Engineer: The target is the dihydrolipoamide acyltransferase component of a bacterial branched-chain alpha-keto acid dehydrogenase complex.

Target sequence: MPKWGMTMQEGTLAGWEVAVGDSVDEGQPLAAVSTDKVDSDVEAPVSGTVTEICVEKGASVAVGTVLCRIETA

Starting antibody Fv, numbered sequentially along each chain: VH: EVQLVESGPALVKPTQTLTLTCSFSGFSLSTNRLGVSWIRQPPGKALEWLALILDTSSSDYITYSSSLKTRLTISKDTSKSQVVLTMTNMDPVDTATYYCARTEIERGKGRIYLDLWGRGTLVTVSS VL: QPVLTQPPSASGTPGQRVTISCSGSSSNIGRFGVSWYQQVPGTAPKLLIYGNNKRPSGVPDRFSGSKSATSASLAISGLQSEDEADYYCAARLNPYTATLVFGGGTKLTVL

In silico complex, binder last:
């Protein structure tokens, strides 16, 4: 069952801590979004396998942008 | 015994489609989220990675070498412990030994490595 | 231009230490490091080093690996005649796809 890593912040995708094919735990940092004020982490909403990264480092993102796809058991 | 064994035709004519089967035993792809890669090596030349199929629990993650993507299809049959590669429009330059290999992606690091290899099967493409 | 560059050959005498280099970029080797494979002539490759410097069970500790921001190195200490083989580095290309690339290989001759 697919789930989505999403940003709650507008900003720039600062980097990825994970890569496609990686197994992740719920709450694990996936990526960082740089805002005008601070960097914020995007955390895995569930445990699973990262099967897609939708936004590359350096891209602008809006609130609610889907950043990655996670396949659960 | 933990192993992978490649099978398929030894000789293919130009323009034909090659179908290779990787039969594995002694392990399951789903237990540790393992994958299978295909790699080829033309005689006297370097290894070239071709494709990966990775078990993701509900669906498969599949990826191909960018230069060969339009010619390759990889699939698996979990009930038979097999992975199948097809490669279309074969040409004499595709003459190579073809290997399948068990693939791990290192948890938290995303590193890819091939920890167990089959013996390989030579495919000659000739008229 | 190849993505990963290895010297085509290397040599040493028994007992010596030799190194084999693998040059890439910060986005592949710098981010993910390399794995190393040994291929004895006429046989399939086998995993020699993974995670830059880890050895699978059965690989002697005279094999070791290291990396920098853009390159990696395989070191073989106490060189033995059975170490005569081809050595390949491999690296993941990027985090966005699970794709791997091999270096061109290094033929090691034990004199």
């Amino acid at each position: 069952m697919p789930k989505w890593g999403m940003t709650m912040q507008e900003g720039t995708l600062a980097g990825w801590e994970v890569a496609v094919g990686d197994s992740v735990d719920e709450g694990q940092p996936l990526a960082a979004v740089s805002t005008d004020k601070v960097d914020s982490d995007v955390e895995a909403p569930v445990s699973g396998t990262v099967t897609e990264i939708c936004v590359e480092k350096g891209a602008s993102v809006a609130v609610g942008t889907v950043l990655c796809r996670i396949e659960t058991a | 015994e933990v192993q992978l064994v490649e099978s398929g035709p030894a000789l293919v004519k130009p323009t034909q489609t090659l179908t290779l089967t990787c039969s594995f035993s002694g392990f399951s792809l789903s237990t540790n989220r393992l994958g299978v890669s295909w790699i080829r090596q033309p005689p006297g030349k370097a290894l070239e990675w071709l494709a990966l199929i990775l078990d993701t629990s509900s669906s498969d993650y599949i990826t191909y070498s960018s230069s060969l993507k339009t010619r390759l299809t990889i699939s698996k049959d979990t009930s038979k412990s097999q992975v199948v590669l097809t490669m279309t429009n074969m040409d004499p330059v595709d003459t190579a030994t073809y290997y399948c290999a068990r693939t791990e992606i290192e948890r938290g690091k995303g590193r890819i490595y091939l920890d167990l290899w089959g013996r390989g099967t030579l495919v000659t493409v000739s008229s | 231009q190849p993505v990963l560059t290895q010297p085509p050959s290397a040599s040493g005498t028994p007992g010596q230490r030799v190194t084999i280099s693998c040059s890439g970029s910060s986005s592949n080797i710098g981010r993910f490091g390399v794995s190393w494979y040994q291929q004895v002539p006429g046989t399939a490759p086998k995993l020699l080093i993974y995670g830059n410097n880890k050895r699978p069970s059965g690989v002697p500790d005279r094999f070791s690996g290291s990396k920098s921001a853009t390159s990696a190195s395989l070191a073989i200490s106490g060189l033995q005649s059975e170490d005569e083989a081809d050595y390949y580095c491999a690296a993941r290309l990027n985090p966005y796809t699970a794709t791997l690339v091999f270096g061109g290989g290094t033929k090691l001759t034990v004199l």

Analyst: All structures and outcomes here come from computed predictions, not measurements.

Engineer: Is predicted binding enhanced by light-chain R92F?

Analyst: No, predicted binding is greatly diminished. This CDR-L3 arginine rests against target A19 and hydrogen-bonds to the V20 backbone. Phenylalanine cannot make that bond, which may be why no reliable pose emerges.

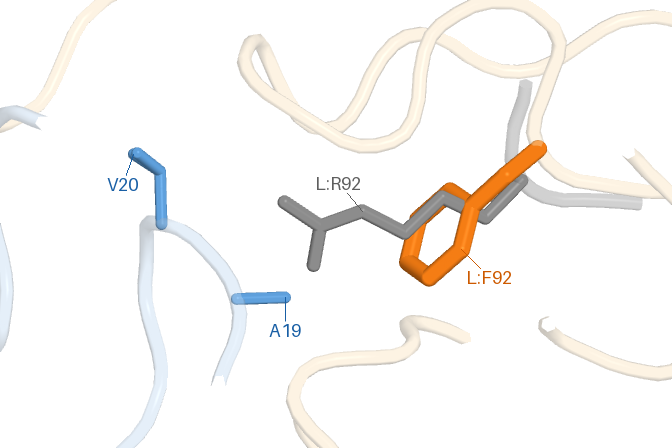
Light-chain R92F overlaid on the earlier pose near target A19 and V20, with the old side chain gray, the new one orange and target residues blue. Throughout, dashed lines are the polar contacts of just the one model drawn; the discussion ignores those that don't recur across predictions.

Engineer: Relative to the starting design, would light-chain Y96F be expected to raise or lower binding?

Analyst: It is predicted to lower it sharply. Y96, also in CDR-L3, lies against target I53 and E56 and hydrogen-bonds to the K57 backbone. The replacement removes only the hydroxyl, yet the pose becomes uncertain, suggesting that this group helps anchor the loop.

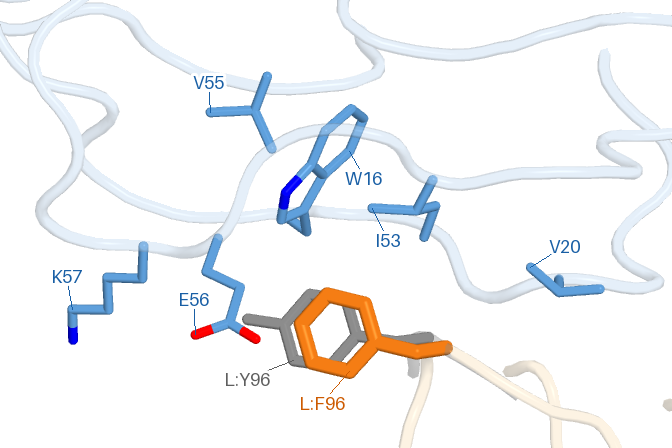
Light-chain Y96F with target I53, E56 and K57.

Engineer: Does heavy-chain R33H + light-chain P95T make the association less stable?

Analyst: No, it is predicted to become more stable, and this becomes the working design. Light-chain T95 keeps proline's contact with target A19 and its backbone bond to V20, and also reaches W16. In CDR-H1, the arginine grazes target T49, while histidine grazes T49 and S23. Elsewhere, heavy-chain G110 gains a backbone bond to target D22, and heavy-chain S57 trades its bond to T72 for contact with A73. Neither replacement can be credited alone.

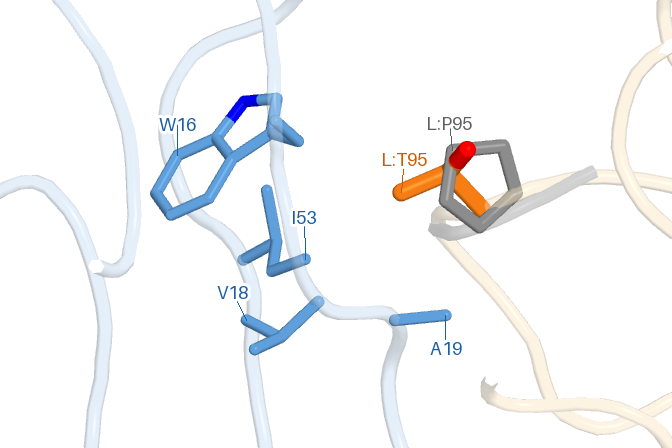
Light-chain P95T with target W16 and A19.

Engineer: What is your verdict on light-chain R92N + T95V: help, hindrance or neither?

Analyst: A large predicted hindrance. Valine keeps threonine's contacts and adds target I53, and heavy-chain S59 gains a bond to target E71. But asparagine, perhaps too short, loses arginine's hold on target A19 and V20, and light-chain R31 loses a bond to the target's V18 backbone. I suspect position 92, given R92F.

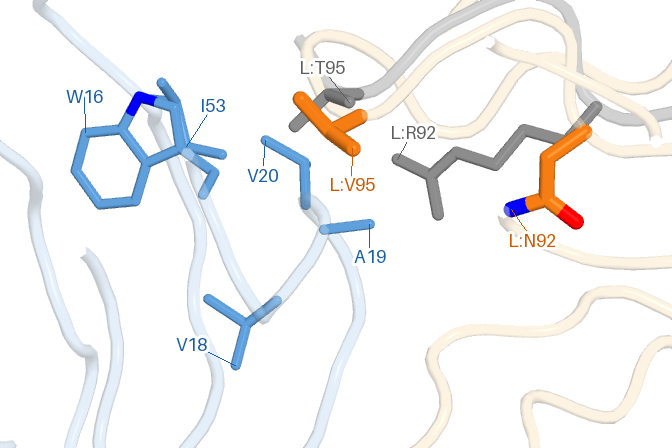
Light-chain R92N + T95V with target W16, A19, V20 and I53.

Engineer: Would heavy-chain S58G + R107M + G110E be expected to disrupt binding?

Analyst: Yes, severely, in the prediction, with no dependable pose. S58 in CDR-H2 hydrogen-bonds to target E71. In CDR-H3, R107 touches target S23 and forms a salt bridge with D25, while the G110 backbone binds D22. Removing a hydroxyl and a positive charge while adding a carboxylate plausibly suits this acidic surface poorly.

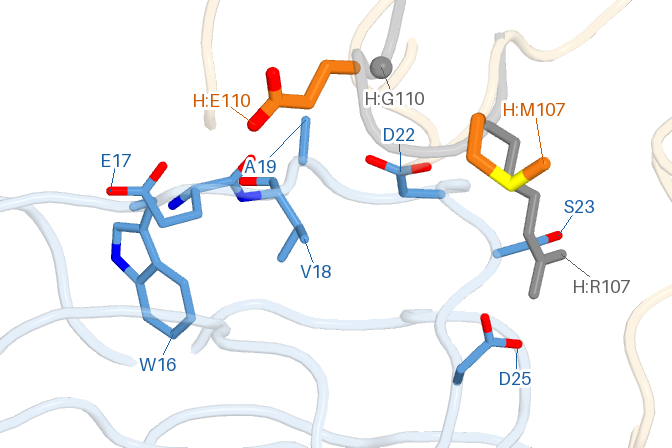
Heavy-chain R107M + G110E overlaid on the earlier pose near target D22, S23 and D25.

Engineer: Is modelled binding enhanced by heavy-chain T56V?

Analyst: Yes, predicted binding is enhanced, and the working design takes this replacement. In CDR-H2, valine keeps threonine's contacts with target T49 and T51 and adds E71. It has a similar shape, with a methyl in place of the hydroxyl, so this spot seems to prefer nonpolar packing. Heavy-chain S57 regains its bond to target T72, although heavy-chain L54 loses contact with G21.

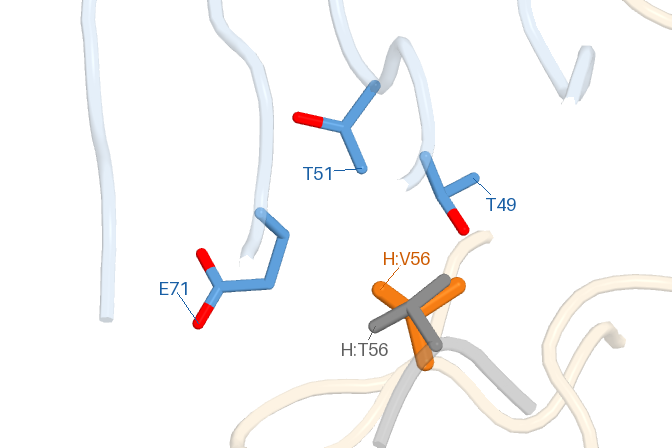
Heavy-chain T56V with target T49, T51 and E71.

Engineer: Would heavy-chain S58V + R107Q + light-chain Y96R be predicted to raise or lower binding?

Analyst: The expected effect is to lower it greatly, and the model finds no convincing pose. Valine cannot hydrogen-bond to target E71 as serine does, glutamine lacks the charge for the D25 salt bridge, and arginine displaces the ring lying against I53 and E56. Any of these could be responsible.

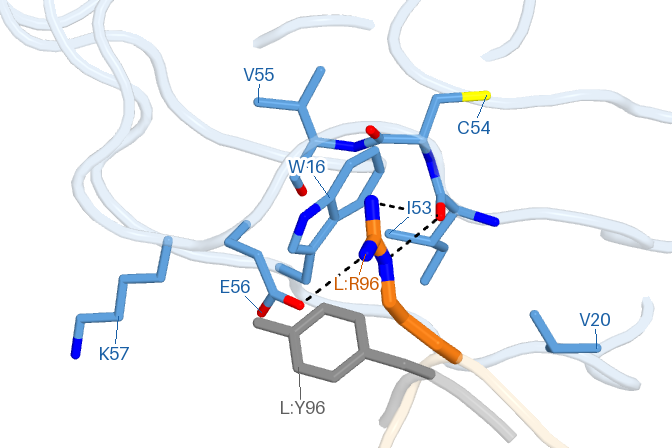
Light-chain Y96R with target I53, E56 and K57.

Engineer: Does heavy-chain G108F + K109Q + light-chain Y96R make the association less stable?

Analyst: Yes, far less stable by prediction, again with an unresolved pose. Heavy-chain G108 and K109 both bind target D22 through their backbones. A bulky ring in place of glycine may distort that loop, glutamine removes a positive charge near acidic residues, and the light-chain tyrosine is lost too. Their effects cannot be separated.

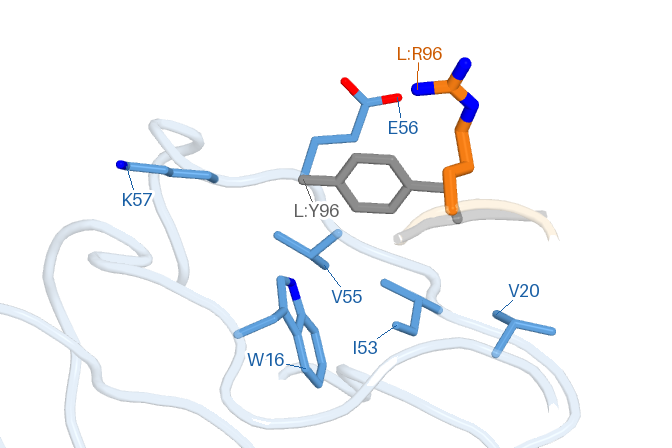
Light-chain Y96R overlaid on the earlier pose near target I53, E56 and K57.

Engineer: Is heavy-chain G35Q + Y61I + light-chain T95P a help, a hindrance or neither?

Analyst: A predicted help, and all three enter the working design. In CDR-H2, I61 keeps tyrosine's contact with target V20 and adds T51, perhaps because a branched nonpolar side chain fits well there. Heavy-chain S58 gains a backbone bond to target E71. The restored light-chain proline gives up target W16 but retains A19 and V20. Position 35 in CDR-H1 has no consistent target contact before or after, so contacts reveal no role for it. No single replacement is isolated.

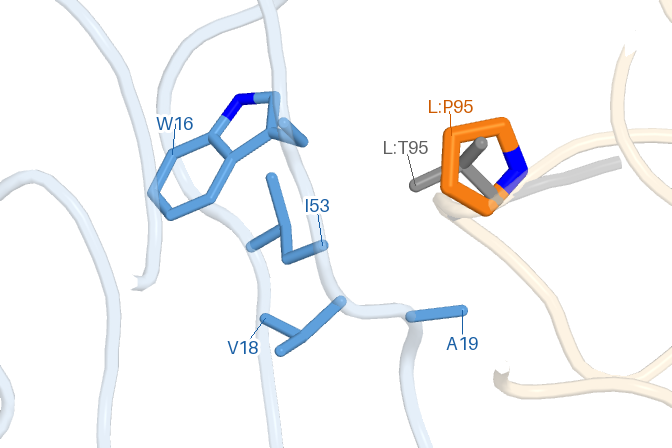
Light-chain T95P with target W16 and A19.

Engineer: Would heavy-chain S58K + G108S + light-chain R92I be expected to disrupt binding?

Analyst: Yes, predicted binding is badly disrupted, leaving no trustworthy pose. Lysine could complement target E71 in charge, but may be too long to copy serine's close bonding. Serine at 108 may disturb the backbone facing target D22, and isoleucine cannot reproduce arginine's bond to V20. The blame cannot be assigned to one.

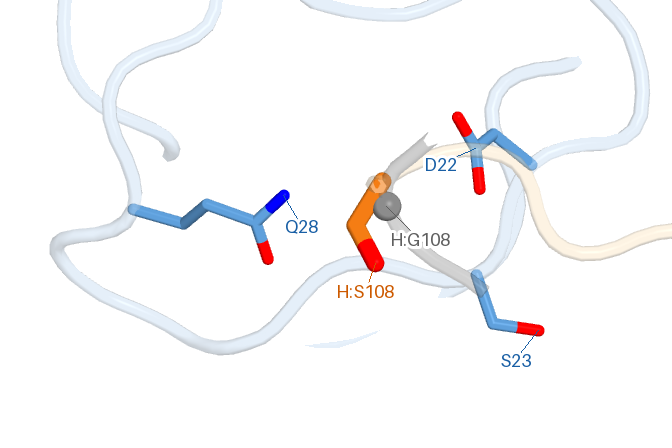
Heavy-chain G108S overlaid on the earlier pose near target D22, S23 and Q28.

Engineer: Is computed binding enhanced by light-chain Y96F in this working design?

Analyst: No, it is again predicted to be greatly diminished. This time the ring stays against target I53 and E56, while the bond to the K57 backbone disappears. That points more directly to the hydroxyl.

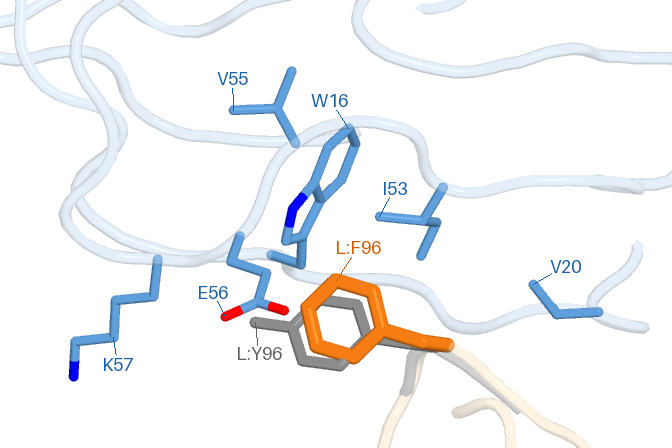
Light-chain Y96F with target I53, V55, E56 and K57.

Engineer: Would heavy-chain G108F + G110P be expected to raise or lower binding?

Analyst: Lower it substantially, according to the prediction. Both positions lose their backbone bonds to target D22, as does heavy-chain K109. Phenylalanine only brushes target D22, S23, D25 and Q28. Proline sits against A19 and D22 but has no backbone NH to donate. The new contacts apparently cannot replace those bonds.

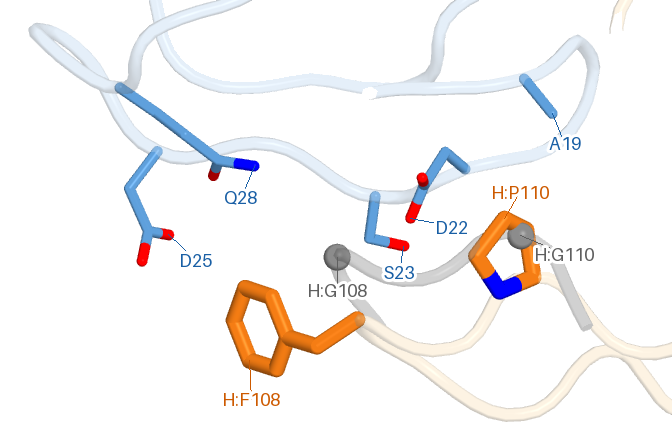
Heavy-chain G108F + G110P with target A19, D22, S23, D25 and Q28.

Engineer: Does light-chain Y96H make the association less stable?

Analyst: Yes, much less stable in the model. Histidine still meets target I53 and E56 but misses the K57 backbone, and a new bond from light-chain R31 to the target's E17 backbone does not compensate. A polar ring seems insufficient without tyrosine's reach.

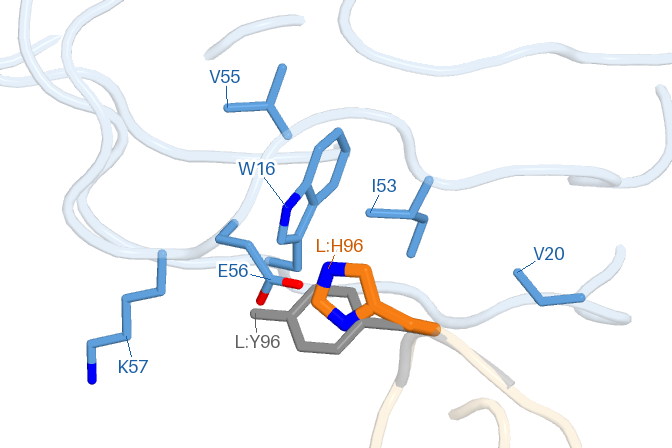
Light-chain Y96H with target I53, E56 and K57.

Engineer: What is your verdict on heavy-chain R107F?

Analyst: A large predicted hindrance. Phenylalanine lies against target S23, V24 and D25, but the salt bridge to D25 is gone. Charge pairing seems to matter more here than extra packing.

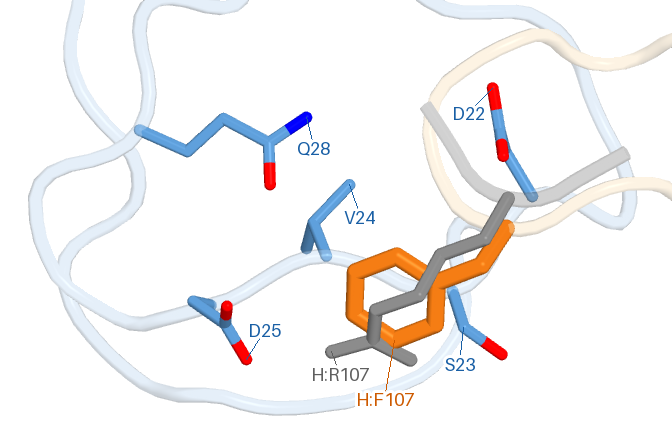
Heavy-chain R107F with target S23, V24 and D25.

Engineer: Would heavy-chain S57D be expected to disrupt binding?

Analyst: No, predicted binding looks about the same, and the working design keeps serine. Aspartate retains contact with target A73 but loses the bonds to E71 and the T72 backbone, while heavy-chain S58 loses its backbone bond to E71. The contacts do not explain why this costs so little.

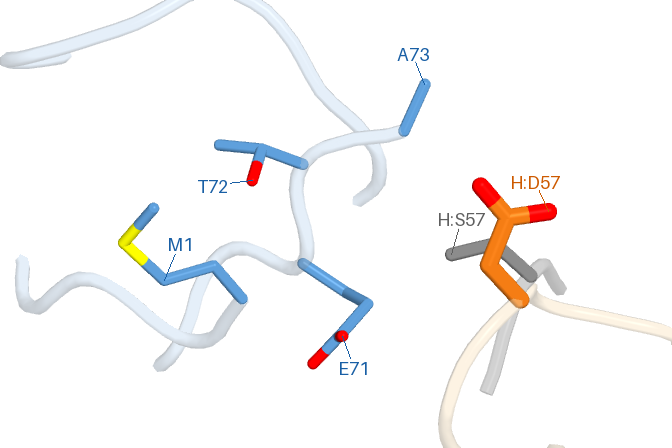
Heavy-chain S57D with target E71, T72 and A73.

Engineer: Which design is best overall, and what does this target want?

Analyst: The best carries heavy-chain R33H + G35Q + T56V + Y61I, with the light chain back to its starting sequence. It is predicted to bind far better than the starting design, with a confidently modelled interface.

Final sequence: VH: EVQLVESGPALVKPTQTLTLTCSFSGFSLSTNHLQVSWIRQPPGKALEWLALILDVSSSDIITYSSSLKTRLTISKDTSKSQVVLTMTNMDPVDTATYYCARTEIERGKGRIYLDLWGRGTLVTVSS VL: QPVLTQPPSASGTPGQRVTISCSGSSSNIGRFGVSWYQQVPGTAPKLLIYGNNKRPSGVPDRFSGSKSATSASLAISGLQSEDEADYYCAARLNPYTATLVFGGGTKLTVL

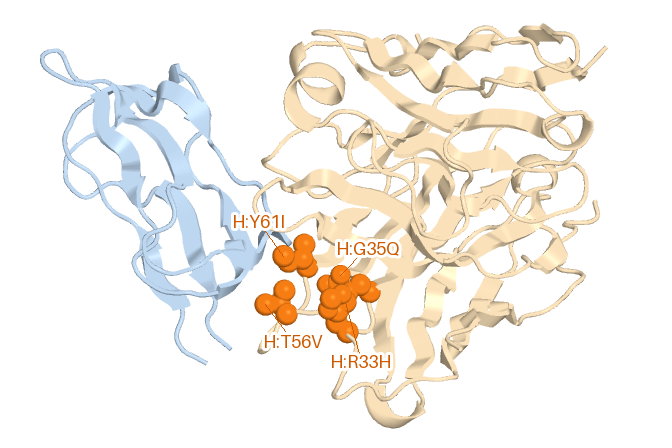
The final complex, with the target pale blue, the binder pale orange and side chains that differ from the start as orange spheres.

Analyst: The predictions favor precise polar anchors. Light-chain 96 needs tyrosine to reach the target's K57 backbone, light-chain 92 favors arginine for the V20 backbone, and heavy-chain 107 favors arginine to pair with D25. Heavy-chain G108, K109 and G110 present their backbone to target D22, and heavy-chain S58 binds E71, although these four positions are changed only in combinations.

Around those anchors, the predictions favor compact nonpolar packing: valine at heavy-chain 56 by target T49 and E71 and, less certainly, isoleucine at heavy-chain 61 by V20 and T51. Light-chain 95 accommodates proline or threonine against target A19, and heavy-chain 57 tolerates aspartate. The predictions argue against trading an anchoring hydrogen bond or salt bridge for hydrophobic contact, and against putting bulk or proline in place of the CDR-H3 glycines.